# Antibody substitutions against an AbiEii/AbiGii family protein

A lysine on a helix, approached by both chains of the starting antibody, is the most distinctive residue of this site. It belongs to the target, a *Lacticaseibacillus* nucleotidyl transferase of the AbiEii/AbiGii toxin family, possibly represented here by one domain. All structures and binding effects described below are computed, not measured.

Target sequence: MVMAYNVETILAEKLESMVARKDLNTRLKDYYDLYLFDKVQIQNINSKTLKAALLATAKLRGTEGSLSSYTATIETLRTDTTLRSLWLKYQERNEYARGIEYAATCDAALDLVNAIGLP

Starting antibody Fv: VH: QVQLVQSGAEVKKPGSSVKVSCKASGYSVTDYIMHWVRQAPGQGLEWIGWIWLRYGNAEYNEKFKGKATITADESTNTAYMELSSLRSEDTAVYYCARLNSEYDSSYWGQGTLVTVSS VL: DIQMTQSPSTLSASVGDRVTITCRSSQSLLDDEGDNRLEWYQQKPGKAPKLLIYKASNLHSGVPARFSGSGSGTEFTLTISSLQPDDFATYYCFQTIAVPDTFGQGTKVEVK

The two are predicted to dock like this:
Amino acid sequence: MVMAYNVETILAEKLESMVARKDLNTRLKDYYDLYLFDKVQIQNINSKTLKAALLATAKLRGTEGSLSSYTATIETLRTDTTLRSLWLKYQERNEYARGIEYAATCDAALDLVNAIGLP
Amino acid sequence: QVQLVQSGAEVKKPGSSVKVSCKASGYSVTDYIMHWVRQAPGQGLEWIGWIWLRYGNAEYNEKFKGKATITADESTNTAYMELSSLRSEDTAVYYCARLNSEYDSSYWGQGTLVTVSS
Amino acid sequence: DIQMTQSPSTLSASVGDRVTITCRSSQSLLDDEGDNRLEWYQQKPGKAPKLLIYKASNLHSGVPARFSGSGSGTEFTLTISSLQPDDFATYYCFQTIAVPDTFGQGTKVEVK
């Protein structure tokens, strides 16, 4: 793992945190950031580099066992009503997030996971 | 200028229902969360629930699920709270409020006294 | 749910006194941006609450400078540096980080 971060390392850390902490990850800024990069910046994201960064992050954090369940975990989070309510509060505080459905943030995370092809 | 004007005081018998209105002016009720808060005589403030009409259904404090129903009507720029199966312990002043501390925003209705007595 | 506990429940004070009210939350009120989602309200009998302090330490527009808020995480303080006759009222802390939003039980500041 290099000392300097690139966008793929930042996204990998947000994805890993989202899945490893499940409904305990209430950092809604992470959900927004995943959405932003998937919808606005996807052409600047290298899938191979993102996969490598995610595998390295999971190894460093001891969460490699979760890699096979990323899709299922995110699908469960997508319908979590507590997180949806917290997303609405996040949108009220942060005008730039208005108009983005909670589910769309989870769908963005799924897009990124699908693009990299986990085991 | 933002204002929230509530409907007048109500005296109700146990078992009946009441619908309190909160008319917003100076902004669209669809653009911000509307909170409902109650205060029983001599007691503190209790949060009942909220609605953000643009984004979906109301959210409730568990204590008030089945008791309160929060709605809003964009065409009249008015939020509503209905209380069902009234009991004497539902006697309180009920407030609507638009609260957003990120924008230093605090607007309260004048309150509506609902009295439930036999 | 986040429990909000104020102390004291009642406080007797004289004009000119320094008044301190504390609020403790059962969970941290820090949000993703490093802001504490804690508000202080003043309420007089028969009136709607009035906002005094937002984000734990920011003075609401039009509130006298003798009011101040401090604290972070789970412990918060409202201070009135020199109590005035207009300040005899009940004070509530209020958290907005989680649903349900919750108030403290209130602190009544009354004439000694």

Numbering is sequential along each chain. Initially, the heavy chain covers target R84, S85, L88 and E92, while the light chain reaches the lysine, K89, and the region around R27. Each variant is built on and compared with the incumbent, the best design so far.

## Light-chain A98K+D101W

Once light-chain A98K+D101W is adopted, the binder is predicted to hold the target far more loosely. In CDR-L3, A98 grazes target L86 and K89, and D101 forms a salt bridge with K89. The variant cannot be placed reliably. Removing the lysine's counter-charge while adding a positive charge nearby is plausibly costly, although the two effects cannot be separated.

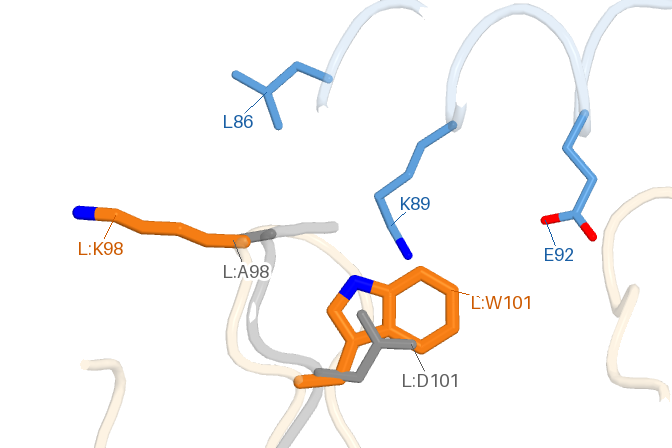
Light-chain A98K+D101W laid onto the earlier pose near target L86, K89 and E92, with old side chains gray, new ones orange and target residues blue. These views use one predicted model apiece and draw its polar contacts as dashes; the text follows the consensus of the predictions, so the two can differ.

## Heavy-chain I33V

Bearing heavy-chain I33V, the binder is expected to bind less strongly. The CDR-H1 isoleucine rests against target E92, whereas the valine variant has no dependable docking geometry. The missing carbon may be needed to fill this space, and isoleucine stays.

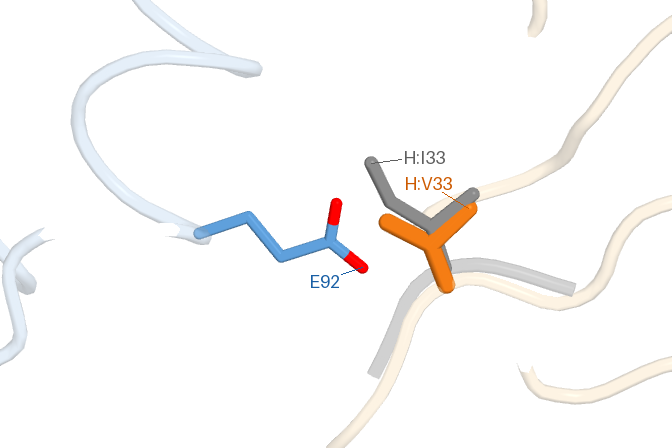
Heavy-chain I33V laid onto the earlier pose beside target E92.

## Heavy-chain Y103R

Should heavy-chain Y103R be made, predicted recognition will continue essentially unaltered. The CDR-H3 tyrosine only skims target E92, R93, E95 and R98, and arginine finds no lasting partner despite the nearby glutamates. The starting design remains the incumbent.

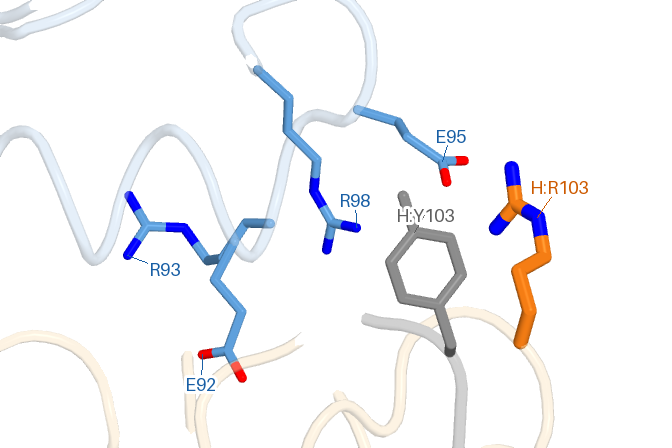
Heavy-chain Y103R with target E92, R93, E95 and R98.

## Heavy-chain N100V

In a word, the prediction for heavy-chain N100V is better. Valine gives up this CDR-H3 asparagine's hydrogen bond to the backbone of target E92 but still lies against that residue. Elsewhere, heavy-chain Y32 meets target E92, heavy-chain I33 reaches target K89, and heavy-chain N57 hydrogen-bonds to target R84. A branched nonpolar side chain may seat the surrounding loops better. This variant becomes the incumbent.

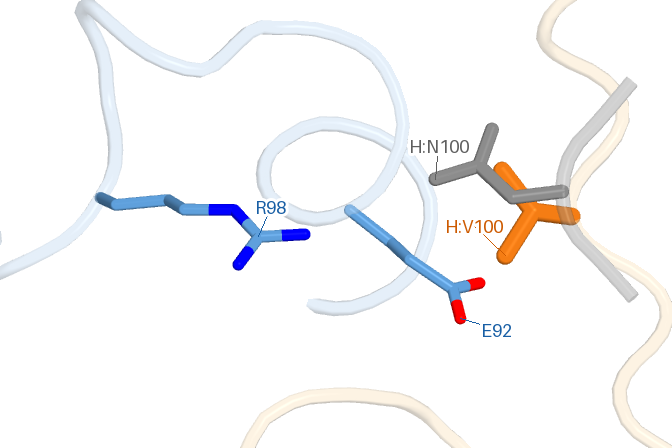
Heavy-chain N100V with target E92 and R98.

## Heavy-chain I33R

Heavy-chain I33R seems to diminish modelled affinity severely. Isoleucine now touches target K89 and E92, and its backbone hydrogen-bonds to E92. With arginine, no credible binding arrangement emerges. Since valine also fares poorly, the position probably needs a close nonpolar fit more than a charge complementary to the glutamate.

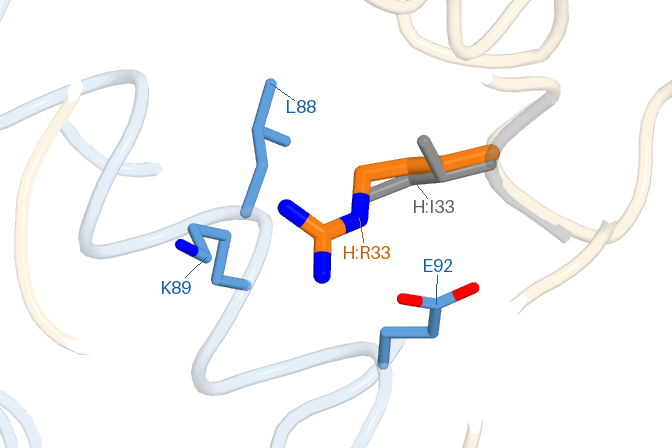
Heavy-chain I33R laid onto the earlier pose near target L88, K89 and E92.

## Heavy-chain N57H+Y103L

Once heavy-chain N57H+Y103L is adopted, the binder is predicted to bind more tightly. In CDR-H2, histidine preserves the asparagine's hydrogen bond to target R84 and its contact with L88, and adds a hydrogen bond to S85. Leucine leans on target R93, where tyrosine had no persistent contact, and heavy-chain V100 also reaches R93. Either substitution could account for the gain, and both are carried forward.

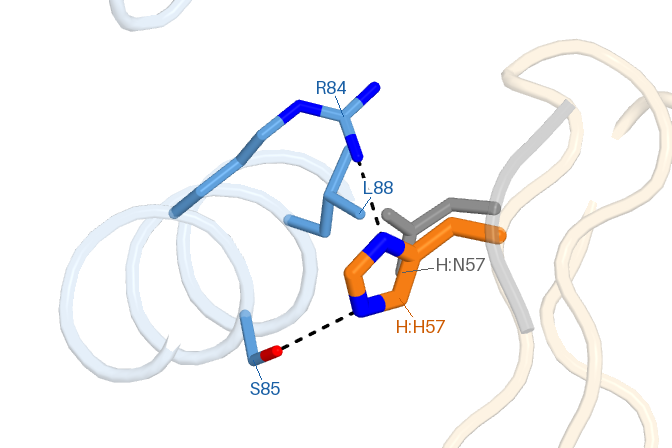
Heavy-chain N57H with target R84, S85 and L88.

## Heavy-chain E59D

Bearing heavy-chain E59D, the binder is expected to bind with much the same strength. The shorter CDR-H2 acid keeps the hydrogen bond to target S85 but no longer nestles against it, and heavy-chain V100 loses touch with target R93. Either carboxylate apparently serves the serine, and the incumbent keeps glutamate.

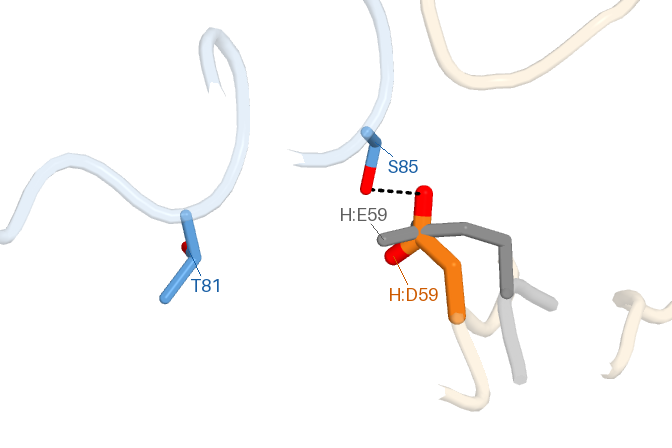
Heavy-chain E59D with target T81 and S85.

## Heavy-chain H57Y

Should heavy-chain H57Y be made, modelled recognition will stay about level. Tyrosine retains the hydrogen bond to target S85 and trades the one to R84 for another to the T81 backbone, while lying across R84, S85 and L88. Both polar rings appear to suit this surface, and histidine remains.

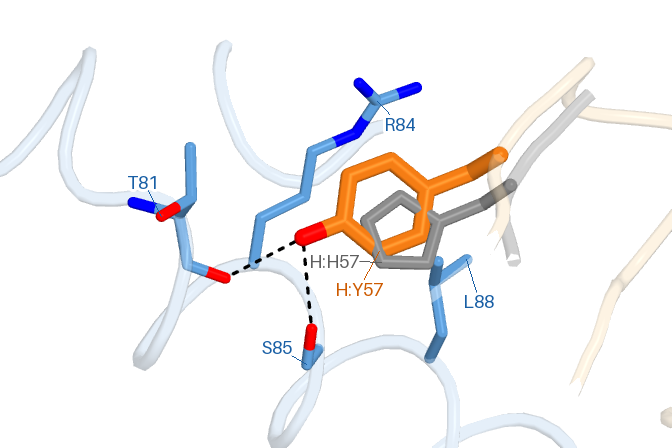
Heavy-chain H57Y with target T81, R84, S85 and L88.

## Heavy-chain L99F

Summed up in a word, the forecast for heavy-chain L99F is worse. The CDR-H3 leucine merely brushes target E92, and phenylalanine makes no stable contact. However, heavy-chain V100 parts from target E92 and R93, and heavy-chain W50 from target K89. The larger ring may displace neighbours that do the binding, so leucine is retained.

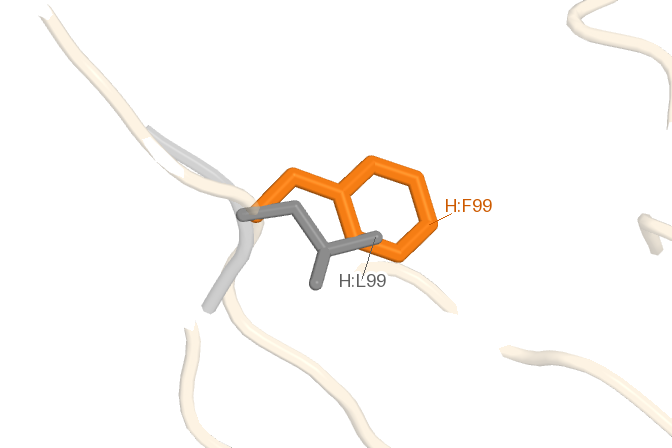
Heavy-chain L99F, with no target residue close enough to be drawn.

## Heavy-chain E102Q

Heavy-chain E102Q seems to leave predicted affinity intact. The CDR-H3 glutamate is by now only marginally in contact with target R93. Glutamine lies against target R93 and E95, hydrogen-bonds to E95, and pairs backbone to backbone with E92. Further contacts appear elsewhere, but heavy-chain V100 separates from target E92 and R93. Gains and losses may cancel, and the incumbent stands.

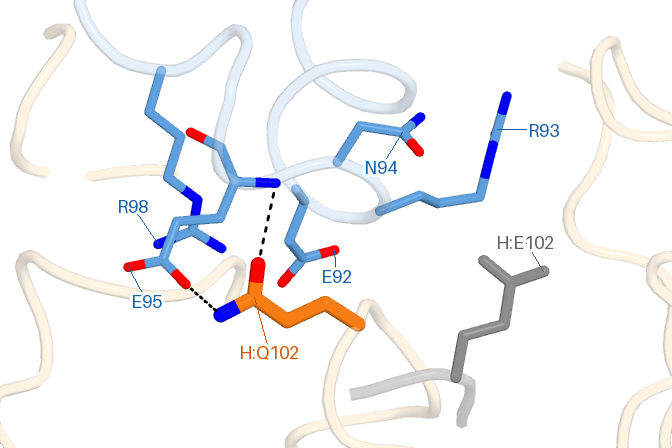
Heavy-chain E102Q with target E92, R93, N94, E95 and R98.

## Heavy-chain W52F+V100A

Once heavy-chain W52F+V100A is adopted, the computed hold on the target loosens. The CDR-H2 tryptophan spans target L88, Q91, E92 and R98, whereas phenylalanine reaches only L88 and E92. Alanine forfeits valine's contacts with target E92 and R93. Both substitutions shrink the contact surface, so neither can be blamed alone, and neither is kept.

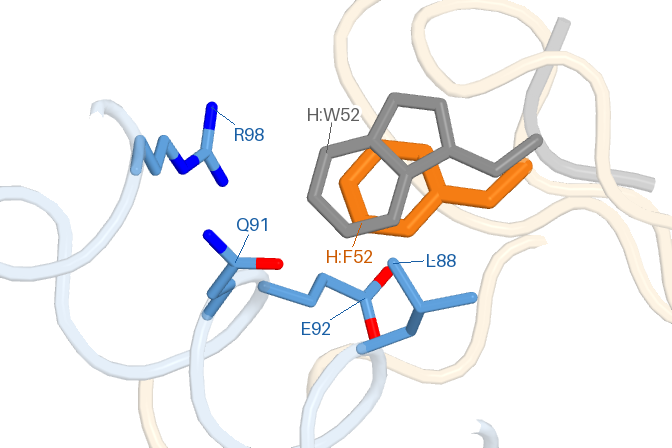
Heavy-chain W52F with target L88, Q91, E92 and R98.

## Heavy-chain L103F + light-chain V99D

Bearing heavy-chain L103F + light-chain V99D, the binder is predicted to bind far less strongly. The CDR-L3 aspartate forms a salt bridge with target K89, which valine only grazed. Phenylalanine, however, loses leucine's contact with target R93, as does heavy-chain V100, and heavy-chain H57 loses its hydrogen bond to target S85. The new charge pair does not rescue the combination, though which substitution does the harm is unresolved.

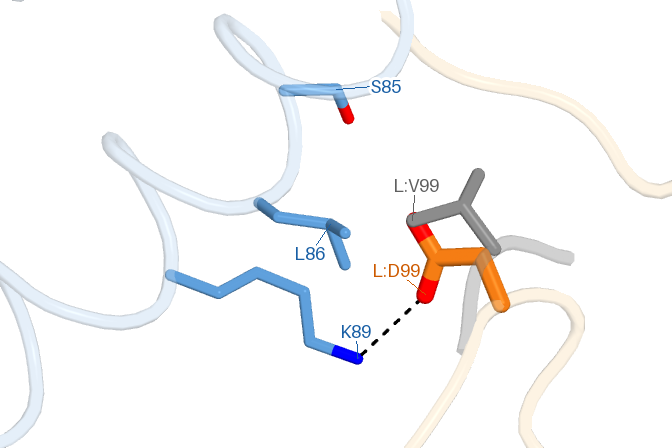
Light-chain V99D with target S85, L86 and K89.

## Heavy-chain V100I

Should heavy-chain V100I be made, recognition is expected to continue much as before. Isoleucine keeps the contact with target E92 but not R93. Meanwhile, light-chain E33 gains a salt bridge to target R93 and a hydrogen bond to N94, and light-chain D32 bonds to the backbone of target L28. Either branched side chain appears adequate, and valine stays.

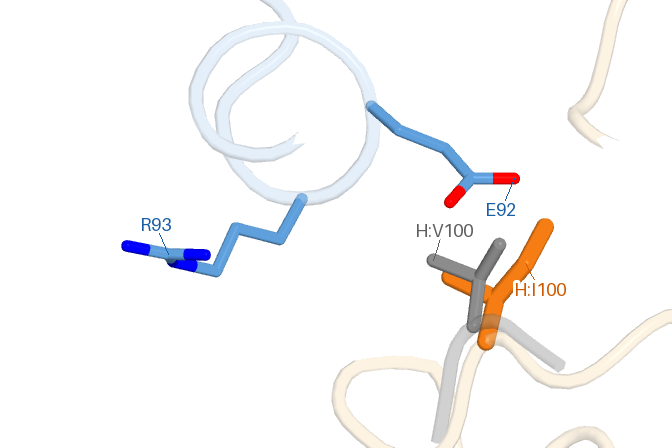
Heavy-chain V100I with target E92 and R93.

## Heavy-chain W50F+W52Y

For heavy-chain W50F+W52Y, the one-word prediction is worse. In CDR-H2, F50 still meets target S85 and K89 but loses L88, while Y52 keeps only L88, relinquishing Q91, E92 and R98. A hydrogen bond gained between heavy-chain Y55 and the backbone of target G99 does not compensate. The smaller rings probably cover too little of the helix, and the incumbent is unchanged.

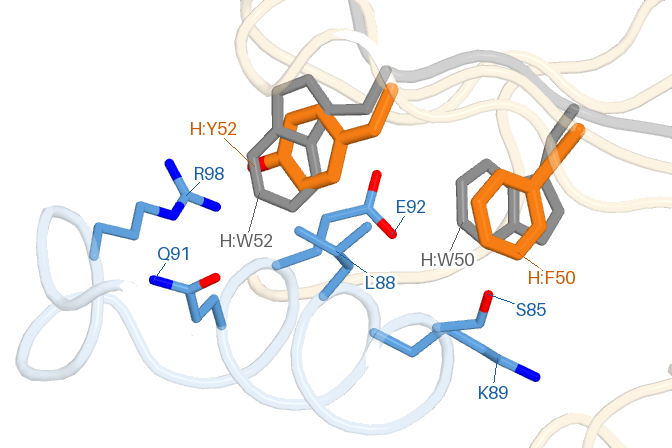
Heavy-chain W50F+W52Y with target S85, L88, K89, Q91, E92 and R98.

## Light-chain D32E

Light-chain D32E seems to enhance computed affinity. The CDR-L1 aspartate forms a salt bridge with target R27. Glutamate instead pairs with target R93, hydrogen-bonds to N94, and settles against T26, K29 and Y90. Target N25 gains hydrogen bonds to the backbones of light-chain S28 and L30 and a contact with light-chain I97. Heavy-chain Y32 releases target E92, and heavy-chain V100 releases target R93. The extra methylene apparently lets the same charge reach a better position, and the substitution is adopted.

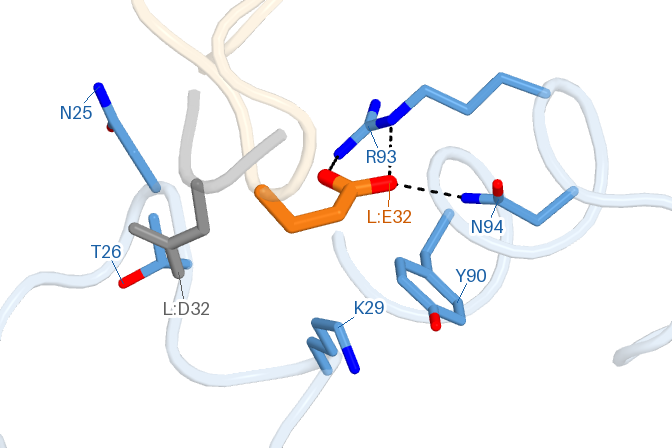
Light-chain D32E, with the old binder laid onto the new pose, near target N25, T26, K29, Y90, R93 and N94.

## The resulting design

The best design combines heavy-chain N57H+N100V+Y103L with light-chain D32E. It is predicted to bind far better than the starting antibody, with moderate confidence in the modelled interface.

Final sequence: VH: QVQLVQSGAEVKKPGSSVKVSCKASGYSVTDYIMHWVRQAPGQGLEWIGWIWLRYGHAEYNEKFKGKATITADESTNTAYMELSSLRSEDTAVYYCARLVSELDSSYWGQGTLVTVSS VL: DIQMTQSPSTLSASVGDRVTITCRSSQSLLDEEGDNRLEWYQQKPGKAPKLLIYKASNLHSGVPARFSGSGSGTEFTLTISSLQPDDFATYYCFQTIAVPDTFGQGTKVEVK

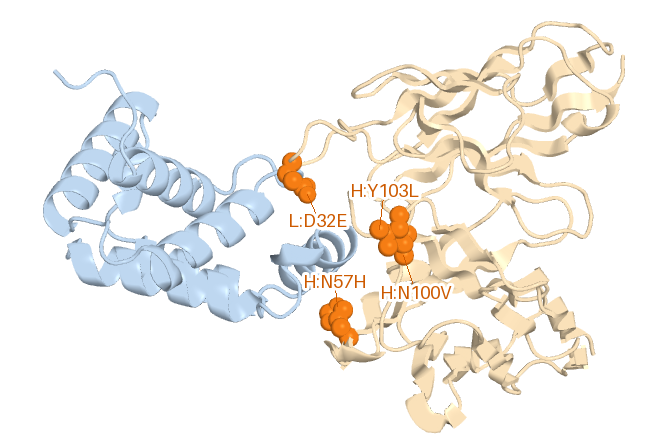
The final complex, with the target pale blue, the binder pale orange and side chains that differ from the start as orange spheres.

## What the target wants

The predictions favor broad nonpolar coverage of the helix around target L88 and E92: tryptophans at heavy-chain 50 and 52, isoleucine at 33, and valine or isoleucine at 100. Target R84 and S85 suit a polar ring at heavy-chain 57 and either acid at 59, alongside heavy-chain Y55. Leucine is favored at heavy-chain 103, although its gain is seen only together with N57H.

On the light chain, the predictions favor acids facing the target's basic residues: D101 for target K89, and the longer glutamate at position 32 for target R93. They argue against shortening or charging heavy-chain I33 and against enlarging heavy-chain L99. On the evidence of paired substitutions, they also disfavor smaller rings in place of the tryptophans, light-chain A98K+D101W beside target K89, and heavy-chain L103F combined with light-chain V99D.